The target was thioredoxin from Carpasinavirus.

Target sequence: MNTINILDASDFKTEIQTKRVLVDFYKDNCAGCTMQAKALGVVEETLKDIDITILKVKMEDVGEDFFISLGLRQMPTIALFLHGEEVIRVSGYHSPIAISRLIDAHLISITL

Starting minibinder sequence: DEIRNAVLMMLDFLRELLENDRGQLREMVYTFVKNFGEADFGEEYRRAARELKRAADRDDYGRIRRLLDLLERIVRQ

Backbone model:
């Protein structure tokens, strides 16, 4: 897995076009976001050999208007992209096991 | 083992909030109970998780601390 910190909306739009992407949408002063990042750290170790790009997208960096334009209402939010297309979005904290199951179902096990 | 480690990680985080930043403690207790309240650690665990939510409803920090300690002991058995 390769982790990229996204600093603006243009970079986000470019990076989601890669094959397999997991996005962590987060913000400051968010305990759930802190815990979600810890959960992602476990997934990164467990699935380290899987070719997935992780995008860290912080509201304060890319702008609140951009989050609103994406329909983001609750932080943290995890979204999965396959070949530039959003395939699933889940709001709130998700455990390492739950994230791994989402990756398997939507990024790995999907038939071509 | 993976569930045990995830529960222990969240219990550690709740303890940090209890000691250092109580403003989000109630919300994170609710998150814990939603994700792990029915984890397969026996009836004593499940009862303690329900009591933890009730203690958080009342901001009973002393009881929250005791319940976090109890939950950790059960999970480490």
């Amino acid at each position: 897995m390769n982790t990229i910190n996204i600093l603006d909306a243009s970079d986000f739009k470019t990076e989601i076009q890669t094959k397999r992407v997991l996005v962590d949408f987060y913000k400051d002063n968010c305990a759930g976001c802190t815990m979600q990042a810890k959960a992602l750290g476990v997934v990164e170790e467990t699935l380290k050999d899987i070719d997935i790009t992780i995008l860290k997208v912080k509201m304060e960096d890319v702008g609140e208007d951009f989050f609103i334009s994406l329909g983001l209402r609750q932080m943290p939010t995890i979204a999965l992209f396959l070949h530039g297309e959003e395939v699933i979005r889940v709001s709130g904290y998700h455990s390492p096991i739950a994230i791994s199951r989402l990756i398997d179902a939507h990024l790995i096990s999907i038939t071509l | 083992d993976e569930i045990r480690n995830a529960v222990l990680m969240m219990l550690d985080f709740l303890r940090e909030l209890l000691e250092n930043d109580r403003g989000q403690l109630r919300e994170m207790v609710y998150t814990f109970v939603k994700n792990f309240g029915e984890a397969d650690f026996g009836e004593e665990y499940r009862r303690a998780a329900r009591e933890l939510k009730r203690a958080a409803d009342r901001d009973d920090y002393g009881r929250i601390r005791r319940l976090l300690d109890l939950l950790e002991r059960i999970v480490r058995q």

All structures and binding outcomes described here were predicted by computation, and none was measured.

## Variant 1: N35L

N35L, in the binder's second helix, was predicted to weaken binding greatly. The asparagine had rested against target Y93, but with leucine the binder could not be placed reliably on the target. The polar amide may have suited this spot better than a branched hydrocarbon. The starting design was retained.

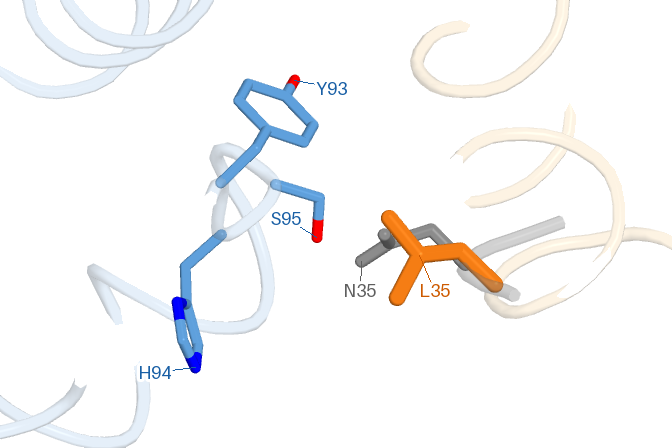
N35L is shown with target Y93, H94 and S95, with the old side chain in gray, the new one in orange and target residues in blue. These views use one predicted model apiece and draw its polar contacts as dashes; the discussion ignores those that don't recur across predictions.

## Variant 2: M28P

With M28P, also in helix 2, computed binding fell steeply. The methionine had lain across target A31, G32 and M35, and the variant gave no dependable model of the complex. Proline lacks both methionine's reach and a backbone NH, so it probably cost packing and disturbed the helix as well.

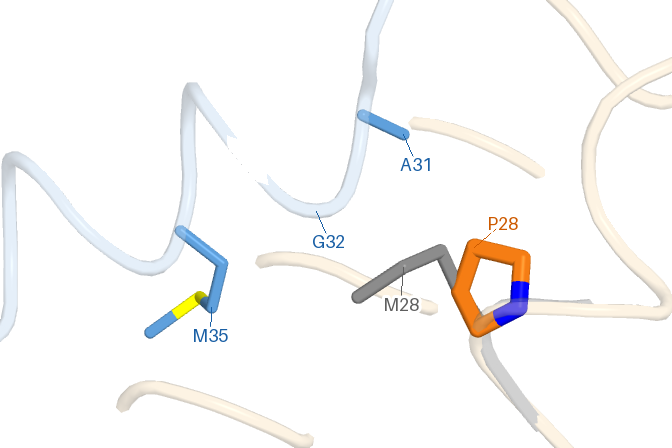
M28P is overlaid on the earlier design's pose beside target A31, G32 and M35.

## Variant 3: Q24L

The loop mutation Q24L was far inferior to the starting design by the score. Glutamine had touched target C30 and A31 and hydrogen bonded to the A31 backbone. The variant's placement was uncertain, but a leucine side chain cannot form that bond, which may explain the loss.

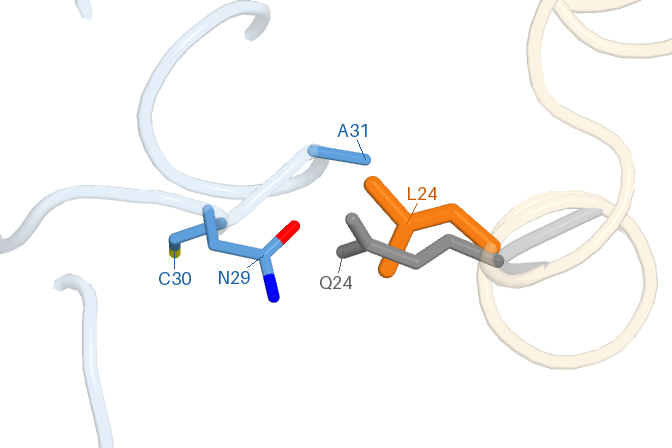
Q24L is superimposed on the earlier design's pose near target N29, C30 and A31.

## Variant 4: I3M/M10F

I3M/M10F, in helix 1, was predicted to strengthen binding greatly. Binder F10 met target M35 and Y93, as methionine had, while M3 only grazed target I97, against which isoleucine had packed. A rigid aromatic ring plausibly fitted better against the target's methionine and tyrosine, although neither mutation was tested alone. Both were carried forward in the best design so far.

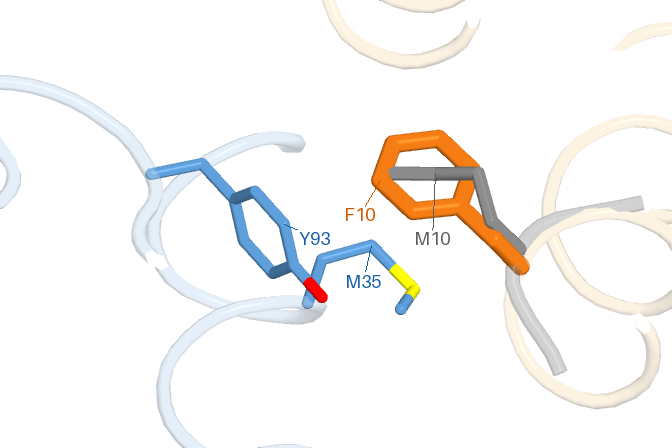
M10F is shown with target M35 and Y93.

## Variant 5: F10V/F36Y

F10V/F36Y, with a mutation in each helix, was predicted to destabilize the complex severely. Binder F10 had contacted target M35 and Y93, and F36 had contacted target Y93 and S95. No trustworthy arrangement emerged for the variant. Valine may have been too short to replace the ring at position 10, but the two effects could not be separated.

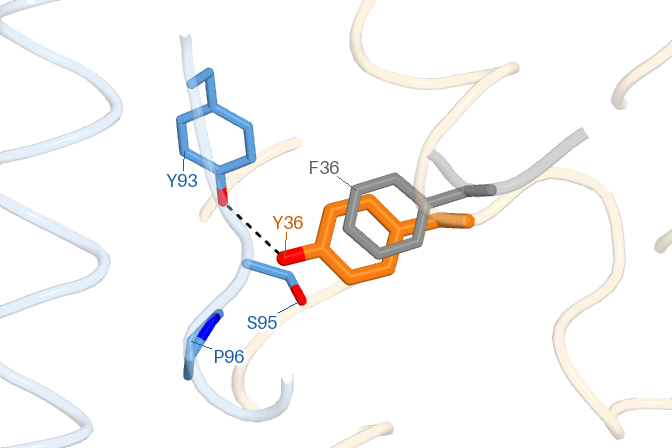
F36Y appears beside target Y93, S95 and P96.

## Variant 6: E2S/Q24N

Computed binding dropped sharply with E2S/Q24N. Near the start of helix 1, serine scarcely reached target I97, which glutamate had leaned on. In the loop, asparagine stayed against target A31 but lost the C30 contact and the hydrogen bond to the A31 backbone. Both replacements were shorter, suggesting that reach mattered at one or both sites.

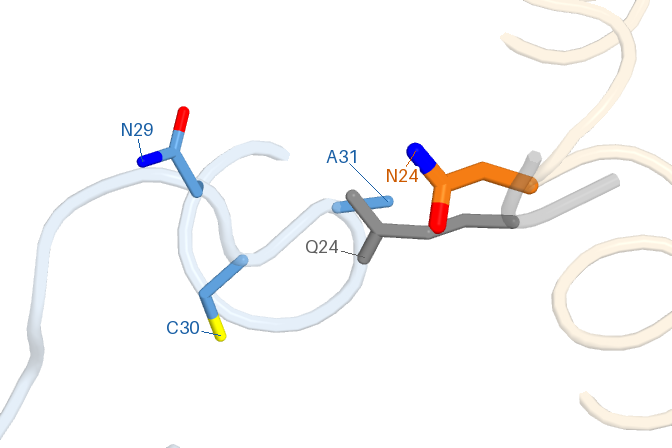
Q24N is drawn with target N29, C30 and A31.

## Variant 7: Q24K/F36H

By the score, Q24K/F36H was much inferior to the best design so far. Lysine touched target N29 and A31 and hydrogen bonded to N29, but gave up glutamine's C30 contact and its bond to the A31 backbone. Histidine only brushed target S95, whereas phenylalanine had packed against Y93 and S95. The new hydrogen bond apparently could not make up for these losses.

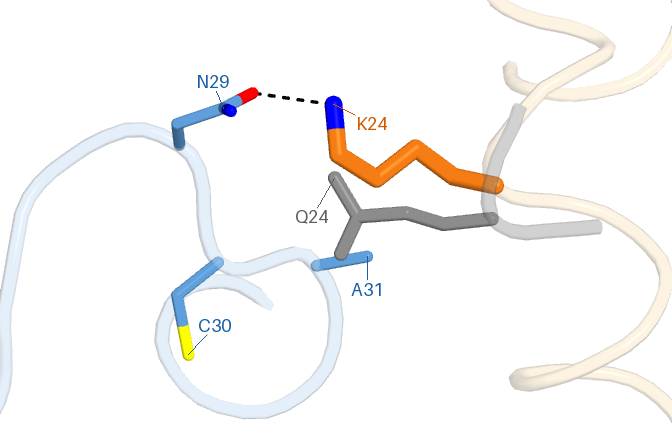
Q24K is shown near target N29, C30 and A31.

## Variant 8: Q24R/N35Q

Q24R/N35Q was predicted to weaken binding by a wide margin. Binder Q24 had engaged target C30 and A31, and binder N35 had met target Y93, but the new contacts could not be modelled with confidence. Both replacements were polar and longer than the originals, so polarity alone seemed insufficient at one or both positions.

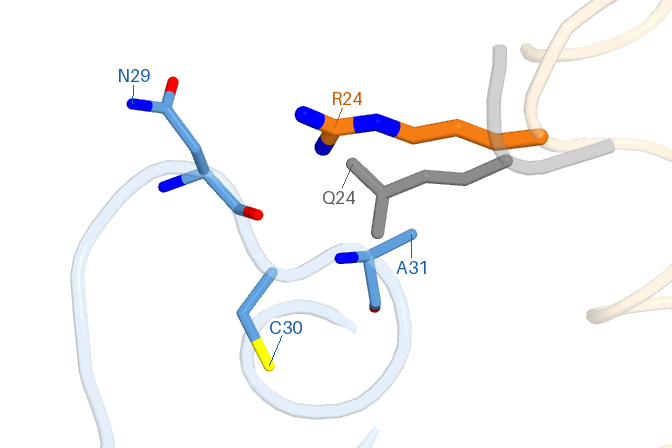
Q24R appears with target N29, C30 and A31.

## Variant 9: M9I

With M9I, in helix 1, computed binding went down. Methionine had spanned M35, K38 and V42 along a target helix, while isoleucine kept only K38. The two residues are similarly hydrophobic, so the loss probably came from shape: isoleucine branches close to the backbone and cannot extend as far.

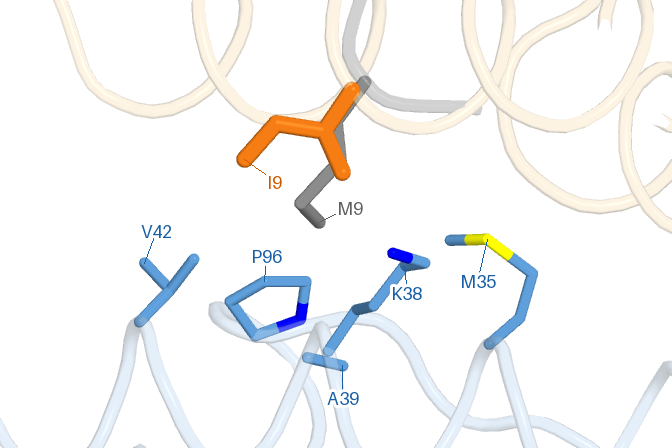
M9I is shown among target M35, K38, A39, V42 and P96.

## Variant 10: M9R

M9R was predicted to destabilize the complex greatly. Methionine's contacts with target M35, K38 and V42 gave way to a model too uncertain to interpret. Arginine had ample length, but it would have brought a positive charge into a largely nonpolar patch beside target K38, a likely source of the penalty.

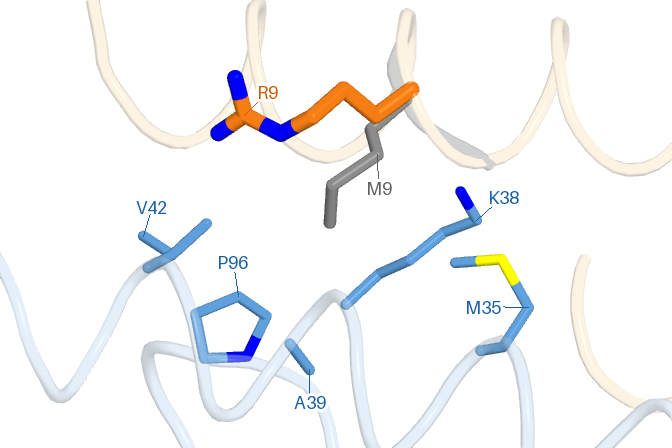
M9R is overlaid on the earlier design's pose with target M35, K38, A39, V42 and P96.

## Variant 11: F10H/F36L

F10H/F36L sent computed binding far down. Both phenylalanines had packed against target Y93, with F10 also reaching target M35 and F36 reaching S95. The variant had no reliable bound position. Histidine is smaller and more polar, and leucine has no flat ring, so either could have loosened the packing around Y93.

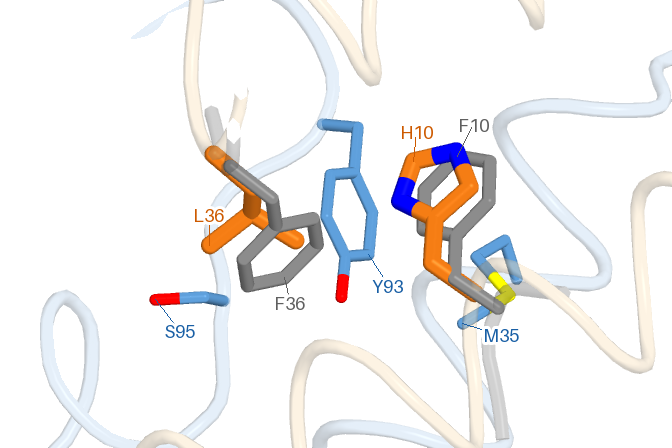
F10H/F36L is drawn with target M35, Y93 and S95.

## Variant 12: M9A

M9A proved far inferior by the score. Alanine made only glancing contact with target M35 and lost methionine's contacts with K38 and V42. The drop was larger than with isoleucine, consistent with a need for a long nonpolar side chain to cover this stretch of the target helix.

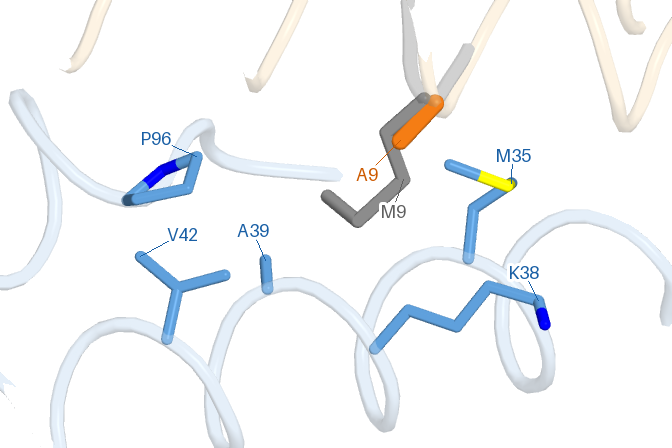
M9A appears among target M35, K38, A39, V42 and P96.

## Variant 13: F10W/F13W

F10W/F13W, in helix 1, was predicted to weaken binding severely. Binder F10 had sat against target M35 and Y93, and F13 against the target helix around A31, T34 and M35. With the tryptophans, no convincing complex was obtained. One or both larger rings may have crowded an already close fit. The I3M/M10F variant remained the best design so far.

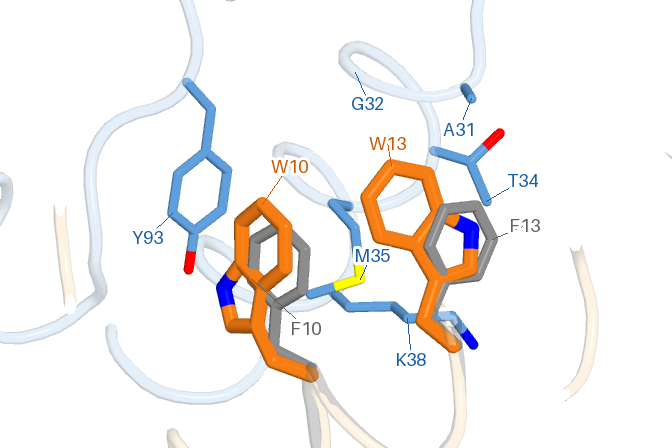
F10W/F13W is superimposed on the earlier design's pose with target A31, G32, T34, M35, K38 and Y93.

## Variant 14: E2L

Computed binding went up with E2L. At the start of helix 1, glutamate had packed against target I97 alone, whereas leucine met both P96 and I97. These nonpolar residues offer nothing to balance a carboxylate's charge, so a hydrocarbon side chain was probably the better match. E2L joined I3M/M10F in the best design so far.

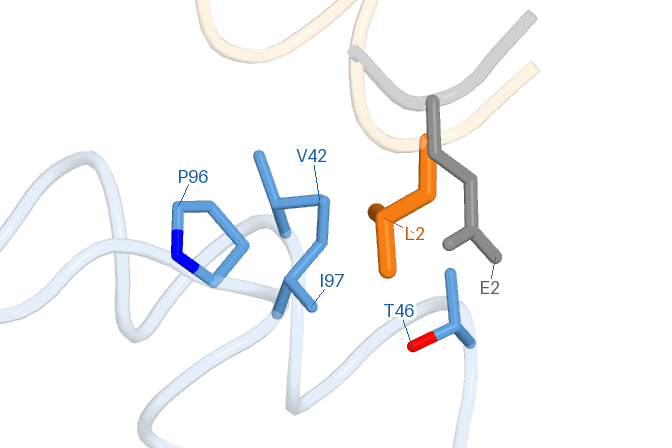
E2L is shown with target V42, T46, P96 and I97.

## Variant 15: M3E/N35F

M3E/N35F was predicted to destabilize the complex markedly. Binder M3 packed against target I97 in the best design so far, but glutamate hardly reached it. Binder F35 kept asparagine's contact with target Y93 and added H94. Elsewhere, binder L17 gained target A31, while binder F36 lost Y93. A charge beside I97, or a new ring displacing F36, may have outweighed the added contacts.

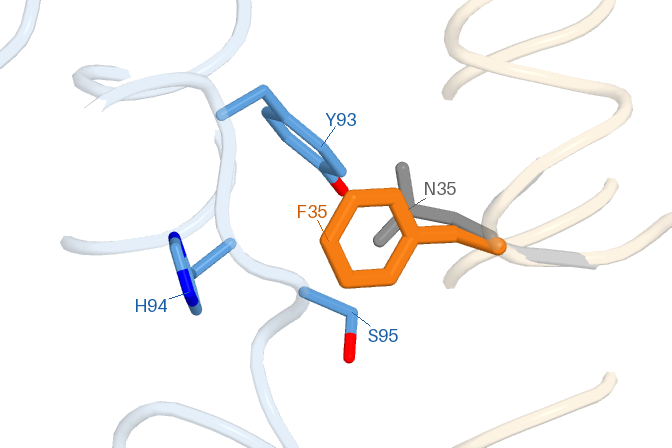
N35F is drawn beside target Y93, H94 and S95.

## Variant 16: M3A/N35L

A large fall in computed binding followed M3A/N35L. Binder M3 and N35 had contacted target I97 and Y93, respectively, and the variant could not be positioned with any certainty. N35L had already been damaging alone in the starting design and might have accounted for this result, leaving the cost of shortening M3 unknown.

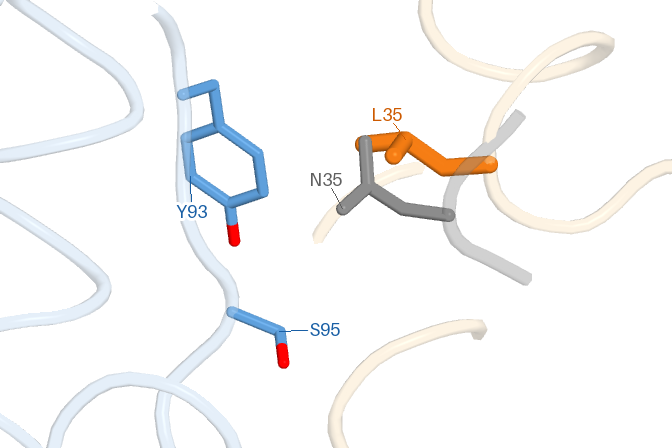
N35L appears next to target Y93 and S95.

## Variant 17: A6V/F13S

A6V/F13S, in helix 1, was greatly inferior by the score. Valine touched target P96, as alanine had. Binder F13 had covered target A31, T34, M35 and K38, whereas serine packed only against M35 and hydrogen bonded to K38. Binder L17 gained target A31, but binder M3 lost target I97 and binder M9 lost target M35. Removing the broad ring seemed the likelier cause, though valine may also have shifted the helix.

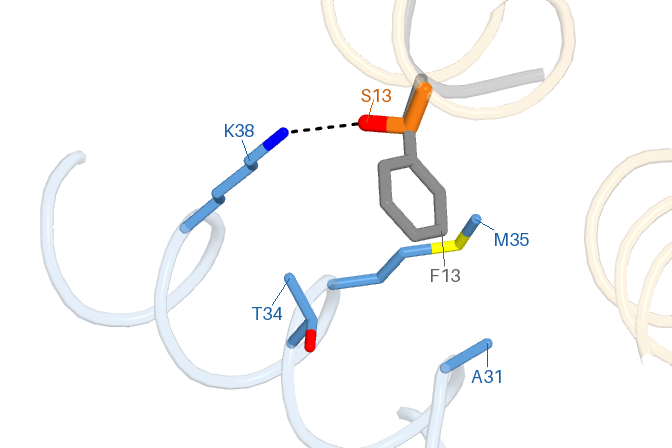
F13S is shown with target A31, T34, M35 and K38.

## Variant 18: N5R/F36Y

N5R/F36Y was predicted to stabilize the complex. In helix 1, N5 had made no consistent contact, while arginine lay against target V42 and formed a salt bridge with target E45. In helix 2, tyrosine preserved phenylalanine's packing against target Y93 and S95 and added a hydrogen bond to Y93.

Either mutation could have supplied the gain, and both were kept in the best design so far. The result also suggested that F10V had been the main liability in F10V/F36Y.

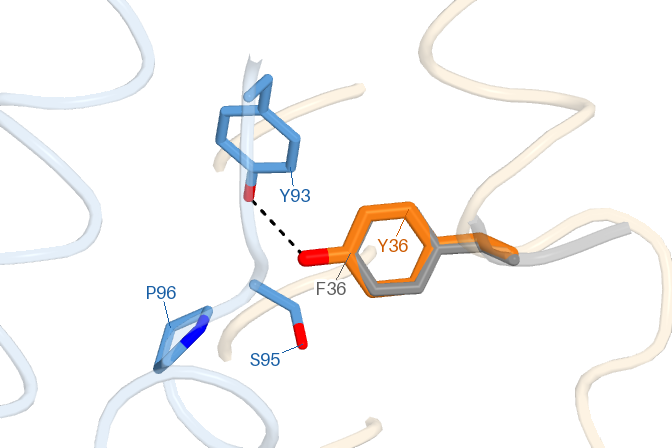
F36Y is drawn with target Y93, S95 and P96.

## Variant 19: A6M/N35M

With A6M/N35M, computed binding declined steeply. Binder M6 retained alanine's contact with target P96 and added A39, and the methionine at binder position 35 still met target Y93. However, binder M3, R5 and Y36 lost their packing against target I97, V42 and S95, respectively. Extra bulk at either mutated site may have pushed these neighbours away from the target.

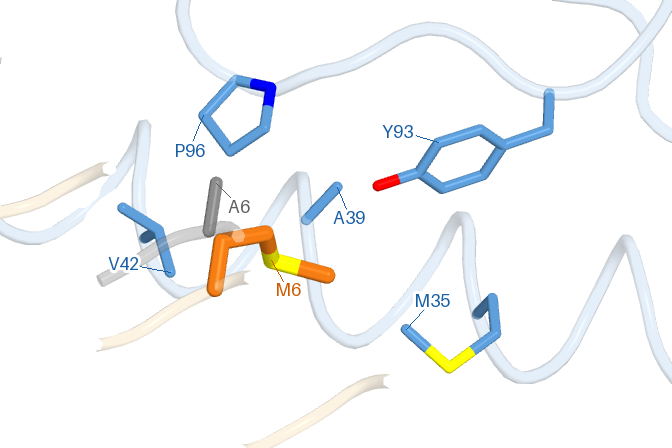
A6M appears among target M35, A39, V42, Y93 and P96.

## The final design and what the target favored

The best design overall was variant 18, which carried E2L/I3M/N5R/M10F/F36Y relative to the start. It was predicted to bind far more strongly than the starting design, and its interface was modelled with confidence.

Final sequence: DLMRRAVLMFLDFLRELLENDRGQLREMVYTFVKNYGEADFGEEYRRAARELKRAADRDDYGRIRRLLDLLERIVRQ

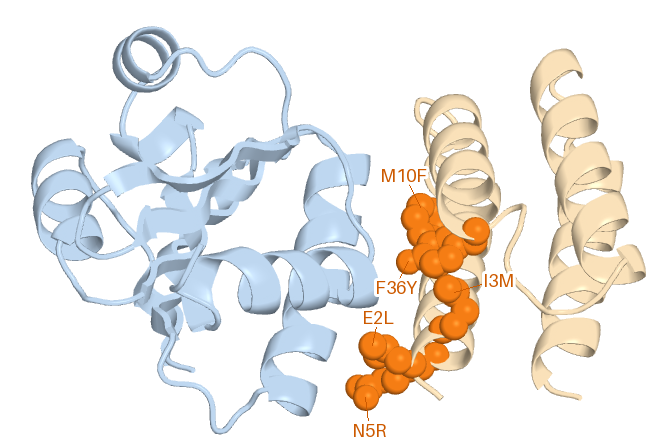
The final complex is shown with the target in pale blue, the binder in pale orange and the side chains that differ from the start as orange spheres.

The predictions favored a closely fitted nonpolar core around target M35 and Y93. Binder position 9 did best with a long, unbranched methionine spanning target M35, K38 and V42. Phenylalanine suited position 10, against target M35 and Y93, and position 13, across target A31, T34, M35 and K38. Binder M28 covered target A31, G32 and M35, with binder L17 also meeting A31. Binder T31, N35 and Y36 gathered around target Y93, where the preferred combination had a small amide at position 35 and a tyrosine, able both to pack and to hydrogen bond, at 36.

Around that core, the favored design placed nonpolar L2 and M3 against target I97 and a small alanine at position 6 against target P96. Its long polar side chains had specific partners: binder R5 paired with target E45, and binder Q24 hydrogen bonded to target N29 and the A31 backbone in the final model. Every variant that replaced Q24 or N35 was far inferior by the score, though most also carried a second mutation.

The predictions argued against proline at binder position 28, shorter or charged side chains at 9, and shrinking or enlarging the rings at 10 and 13, the last judged only from paired mutations. They favored adding contacts where the existing packing and hydrogen bonds could be preserved.